The target is the bacterial UPF0434 protein EPN29_01445.

Target sequence: MKVGPVLLVEDYDAEVISEELLEVLACPKCHTKVEFKEPDRLRCPQCKVVYPIVDGIPVMLIEAAKPE

Starting minibinder sequence: MSKIAKALLKIAKELGEDAIDFFSKLLDEYENDEELAKVIKEANEKLPKITRLFLHVAYTLIQIEKTMPEEEAEKYAEEKLAIFARMIAKQNQ

Backbone model:
């Protein structure tokens, strides 16, 4: 009853990308499922690019893609 | 408003006013890829993690809707949004 309203988002495990999250994510270029690449990347196997994970949040913008 | 946008709005309402505001910005800039990316970058700087994830999913579905046949895009989005909604429900437990 006295728990602050903001802290629930902070409890999201920023260090682990869940399989459920991977099922939701898609490469913004080609729409294929991305793969988690340790420790802080998501990889699109079709485009052969990687996207960064910053503070546990995927940065999956077309402009953020870097060649693997 | 498309079926995909309607489904996204329902989720935005569950997440709160910030999700609604930023999702509206994405819809306003629907045809402008550079501005869409700017909305996402602003969200990444200002919003809670779950809302950032939601807006990234919305961004991706907008790109898919623009590049796929409508029926195919709707089927894809329906599947992904069901998974995302379940994920949100688990986090709030």
């Amino acid at each position: 009853m006295k728990v602050g309203p903001v802290l629930l988002v902070e409890d999201y495990d920023a260090e682990v990308i869940s399989e459920e999250l991977l099922e939701v994510l898609a490469c913004p270029k080609c729409h294929t499922k991305v793969e988690f690449k340790e420790p802080d990347r998501l990889r699109c196997p079709q485009c052969k690019v990687v996207y960064p994970i910053v503070d546990g949040i995927p940065v999956m913008l077309i402009e953020a893609a870097k060649p693997e | 408003m498309s079926k995909i946008a309607k489904a996204l709005l329902k989720i935005a309402k569950e997440l709160g006013e910030d999700a609604i505001d930023f999702f509206s910005k994405l819809l306003d800039e629907y045809e402008n890829d550079e501005e869409l990316a700017k909305v996402i970058k602003e969200a990444n700087e200002k919003l809670p993690k779950i809302t950032r994830l939601f807006l990234h999913v919305a961004y991706t579905l907008i790109q898919i809707e623009k590049t796929m046949p409508e029926e195919e895009a709707e089927k894809y989005a329906e599947e992904k949004l069901a998974i995302f909604a379940r994920m949100i429900a688990k986090q709030n437990q």

All structures and effects on binding here are computed, and none has been tested by experiment.

## Positions 52 and 64

The variant with R to F at binder position 52 and I to K at position 64 is predicted to bind less strongly than the starting design, which remains the incumbent. Originally, R52 rests against target I57, and I64 against target H31. The variant cannot be placed reliably on the target, and neither swap can be singled out.

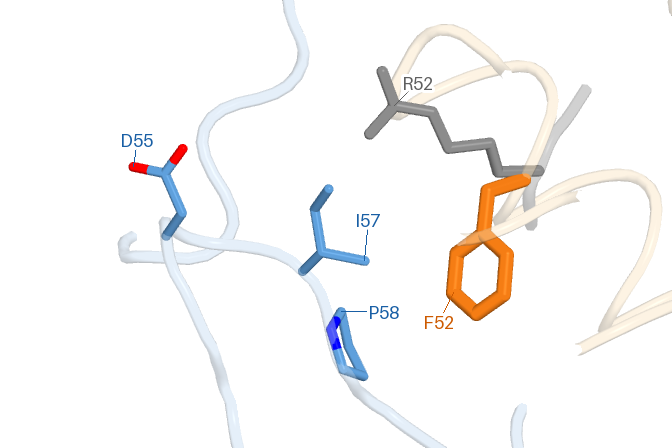
R to F at position 52, with the old side chain gray, the new one orange, and target D55, I57 and P58 blue. Throughout, dashed lines are the polar contacts of just the one model drawn; the discussion ignores those that don't recur across predictions.

## Position 57

With V to P at position 57, modeled binding appears diminished. The incumbent's V57 sits in helix 4 against target V24, while the variant has no dependable bound structure. Proline lacks a backbone amide hydrogen and probably distorts this interface helix.

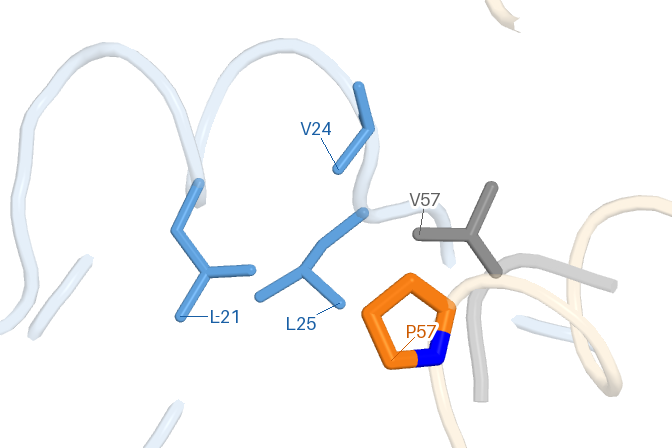
V to P at position 57, with target L21, V24 and L25.

## Positions 49 and 86

Against the target, the variant with K to T at position 49 and R to Q at position 86 is predicted to perform worse than the incumbent. K49 forms a salt bridge with target D55 and touches target I57, whereas R86 has no consistent partner. The new contacts are uncertain, but losing that salt bridge is a plausible cause.

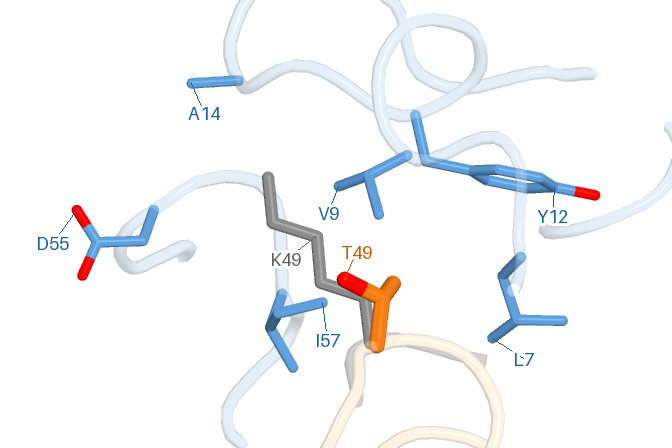
K to T at position 49, with target Y12, D55 and I57.

## Positions 80 and 87

As modeled, the variant with K to R at position 80 and M to R at position 87 probably binds less strongly. In helix 5, R80 keeps lysine's contacts with target V24 and the backbone of E23. R87 trades packing against target E20 and L21 for a salt bridge to E20, while binder K90 loses its own bridge there. The lost nonpolar packing may be the cost.

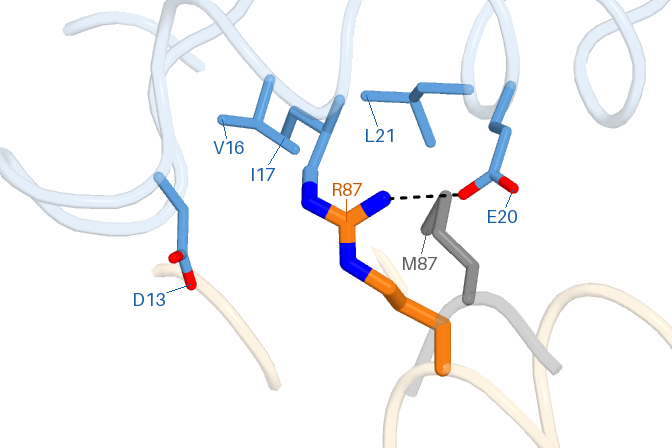
M to R at position 87, with target E20 and L21.

## Position 87

In the presence of M to G at position 87, predicted binding appears diminished. No reliable complex emerges. Glycine removes the side chain that covers target E20 and L21 and may also loosen helix 5. The starting design is still the incumbent.

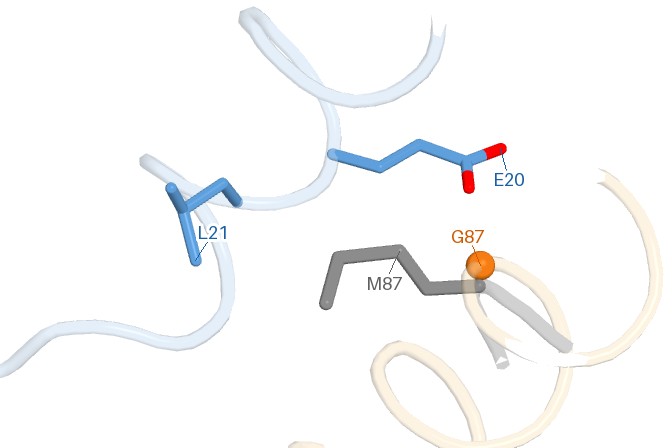
M to G at position 87, with target E20 and L21.

## Position 60

The variant with T to I at position 60 is predicted to outperform the incumbent, and replaces it. T60 touches target A26, while I60 reaches target L25 and M60. Binder Y59 also gains a hydrogen bond to the backbone of target I62. Removing a hydroxyl from this nonpolar patch may be what helps.

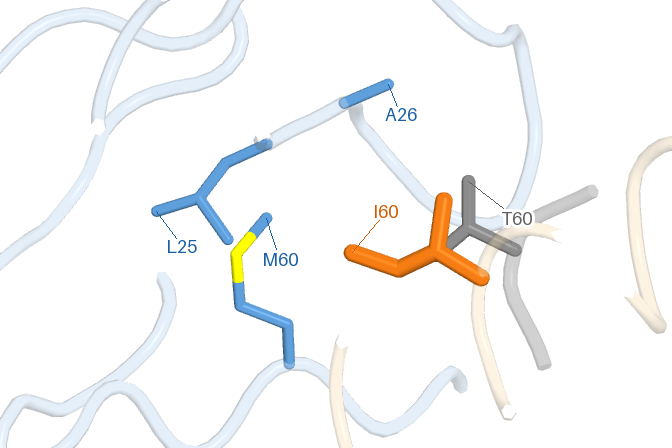
T to I at position 60, with target L25, A26 and M60.

## Position 76

The variant with Y to F at position 76 is expected to bind more strongly, and the swap is kept. The incumbent's Y76, in helix 5, only grazes target A26 and H31. F76 settles against A26, although binder I60 loses touch with target L25. Without its hydroxyl, the ring probably fits better beside the small, nonpolar alanine.

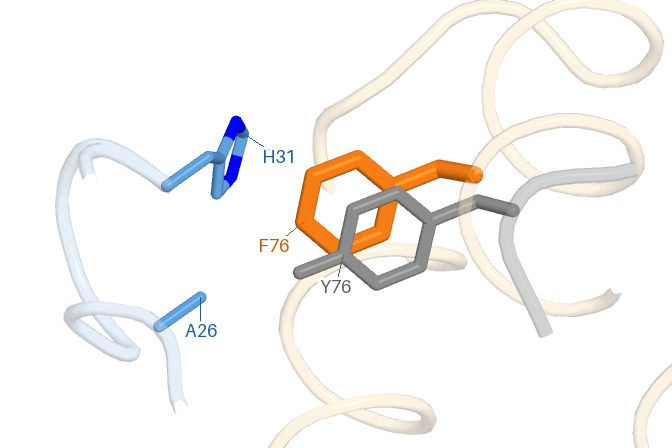
Y to F at position 76, with target A26 and H31.

## Position 80

With K to R at position 80 alone, modeled binding appears enhanced, and the swap carries forward. Both residues lie against target V24, but arginine loses the hydrogen bond to the backbone of target E23, so the contacts do not explain the gain. The result suggests that R87 was the liability in the earlier pair.

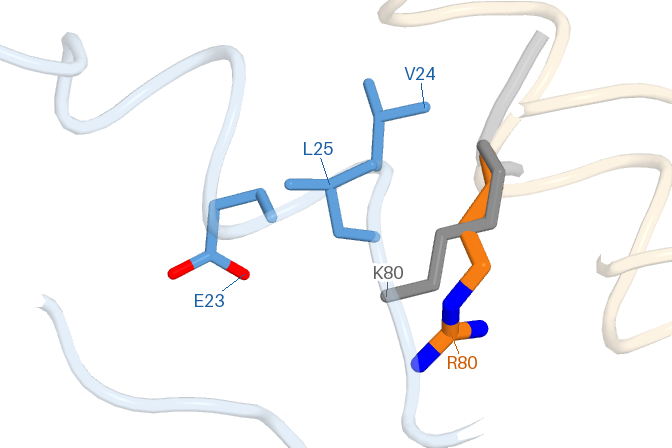
K to R at position 80, with target E23, V24 and L25.

## Positions 52, 76 and 87

The variant with R to N at position 52, F to M at position 76 and M to Q at position 87 is predicted to perform far worse than the incumbent. N52 touches target I57 but lacks the salt bridge that R52 now makes with target D55, and binder K49 loses its bridge too. M76 keeps target H31 but loses A26. Q87 hydrogen-bonds to target E20 instead of covering E20 and L21. Lost charge pairing and lost packing may both contribute.

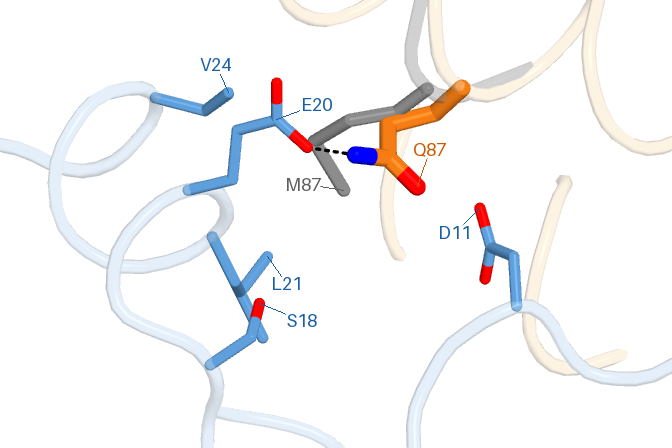
M to Q at position 87, with target E20, L21 and V24.

## Positions 64 and 92

The variant with I to V at position 64 and N to L at position 92 is predicted to bind more strongly, and both swaps are kept. V64 meets target H31 as isoleucine does. N92 brushes target P5, while L92 has no lasting contact. The contacts reveal neither the reason nor which swap matters.

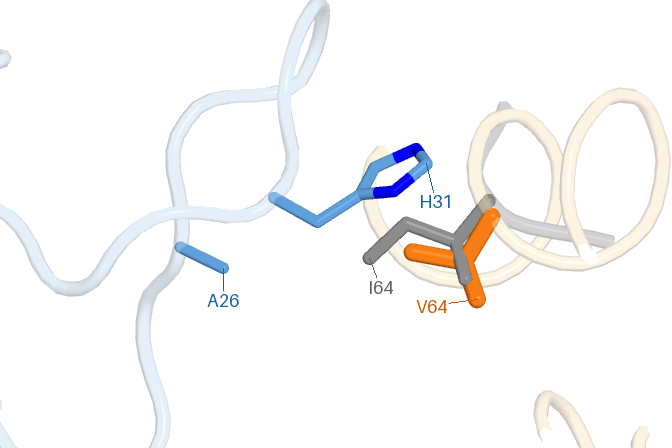
I to V at position 64, with target A26 and H31.

## Positions 24, 49 and 56

With S to T at position 24, K to R at position 49 and H to Q at position 56, computed binding appears enhanced, and all three join the incumbent. Binder position 24 has no regular target contact either way. R49 keeps the bridge to target D55 and the contact with I57, loses target Y12, and adds a hydrogen bond to the D55 backbone. Like histidine, Q56 lies along target V59 and M60, but it also packs against target P58, and its hydrogen bond shifts from the backbone of P58 to that of M60. These backbone bonds may help, though no swap is isolated.

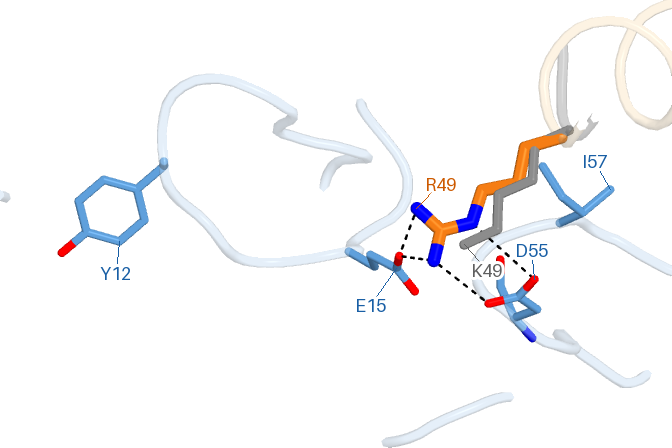
K to R at position 49, with target Y12, D55 and I57.

## Position 84

Against the target, the variant with F to Y at position 84 is predicted to perform on par with the incumbent, so F84 stays. Either ring rests on target V24, and the added hydroxyl makes no new bond to the target.

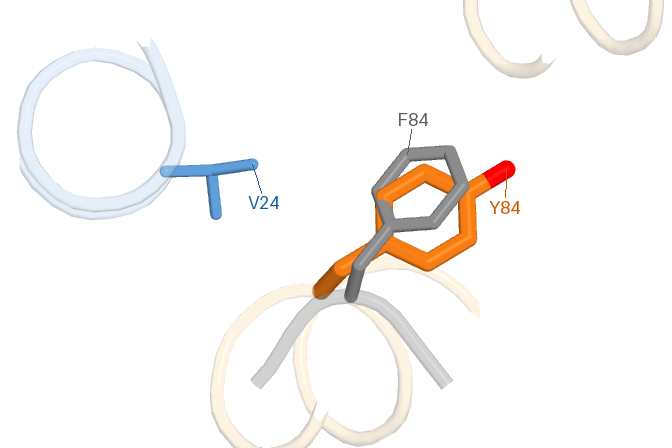
F to Y at position 84 beside target V24, with the old binder laid onto the new pose.

## Position 63

The variant with Q to E at position 63 is predicted to bind far less strongly. Both side chains touch target P28 and I62, while elsewhere binder R52 loses its salt bridge with target D55. The local contacts are unchanged, but a negative charge may be costly to shield from water beside these nonpolar residues.

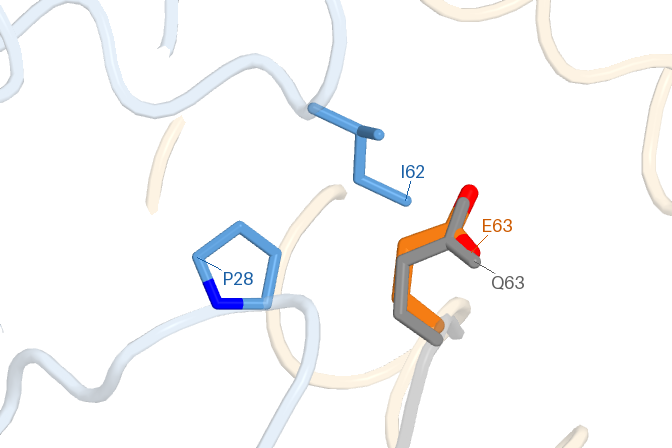
Q to E at position 63, with target P28 and I62.

## Position 64

In the presence of V to A at position 64, modeled binding appears unaffected, and V64 stays. Alanine still reaches target H31, which suggests that a small side chain is enough here.

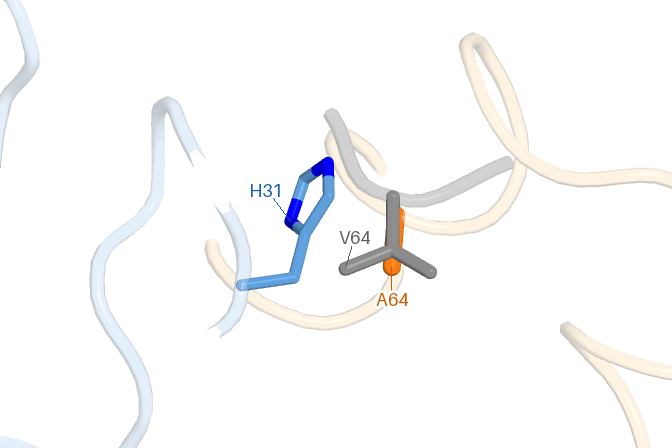
V to A at position 64, with target H31.

## Position 60 again

The variant with I to G at position 60 is predicted to perform about as well as the incumbent, which keeps I60. Isoleucine touches target L25, A26 and M60, and glycine holds none of them. The contacts do not explain this tolerance, but it suggests that the earlier gain owed more to removing threonine than to adding bulk.

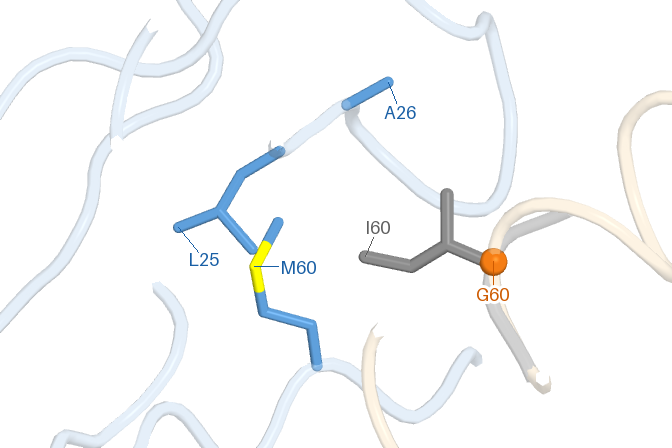
I to G at position 60, with target L25, A26 and M60.

## Positions 56 and 76

The variant with Q to W at position 56 and F to Y at position 76 is expected to bind far less strongly, and has no trustworthy placement. Tryptophan may be too bulky for the site of Q56 along target P58, V59 and M60. Tyrosine restores the hydroxyl previously disfavored near target A26 and H31. Both could contribute.

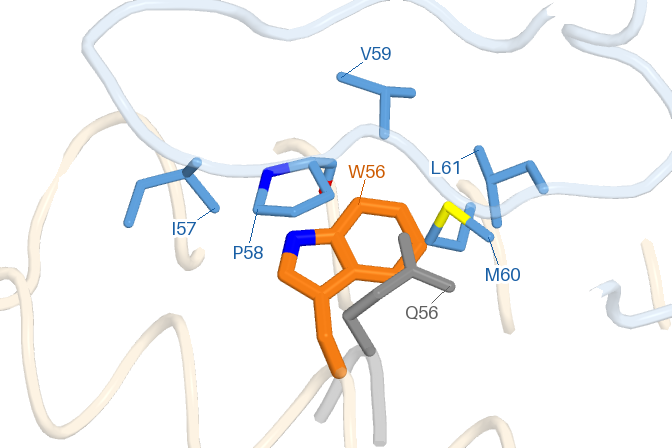
Q to W at position 56, with target P58, V59 and M60.

## The resulting design

The best design overall carries T24, R49, Q56, I60, V64, F76, R80 and L92. It is predicted to bind far better than the start, with a confidently modeled interface.

Final sequence: MSKIAKALLKIAKELGEDAIDFFTKLLDEYENDEELAKVIKEANEKLPRITRLFLQVAYILIQVEKTMPEEEAEKFAEERLAIFARMIAKQLQ

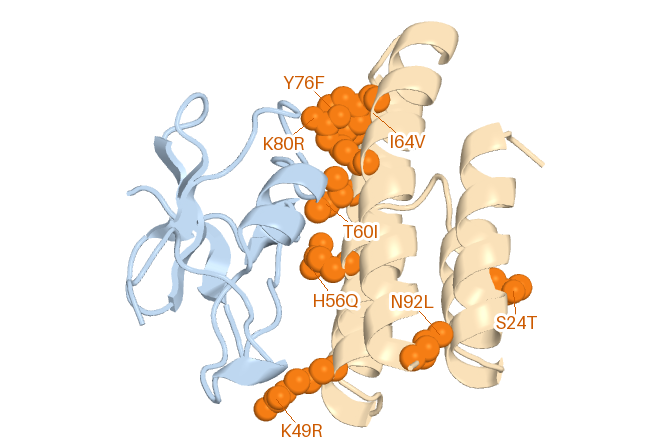
The final complex, with the target pale blue, the binder pale orange and side chains that differ from the start as orange spheres.

## What the target wants

The predictions favor an interface carried mainly by binder helices 4 and 5, with positive charges facing the target's acidic residues. Binder R49 and R52 pair with target D55, K90 with target E20, and K41, from helix 3, with target E63.

Between these, the models favor nonpolar packing: methionine at 87 against target E20 and L21, phenylalanine at 76 against target A26 and H31, and valine at 57 and an aromatic ring at 84 against target V24. Arginine is preferred to lysine at 80. Neutral glutamine suits position 63 and appears to suit 56, where it bonds to the target backbone. Size seems to matter less at 60, where isoleucine beats threonine but glycine also serves, and at 64, which accepts valine or alanine.

Single swaps argue against proline at 57, glutamate at 63, tyrosine at 76 and glycine at 87. With less certainty, combined swaps argue against removing the positive charge at 49 or 52, and against tryptophan at 56, lysine at 64, methionine at 76 and polar residues at 87.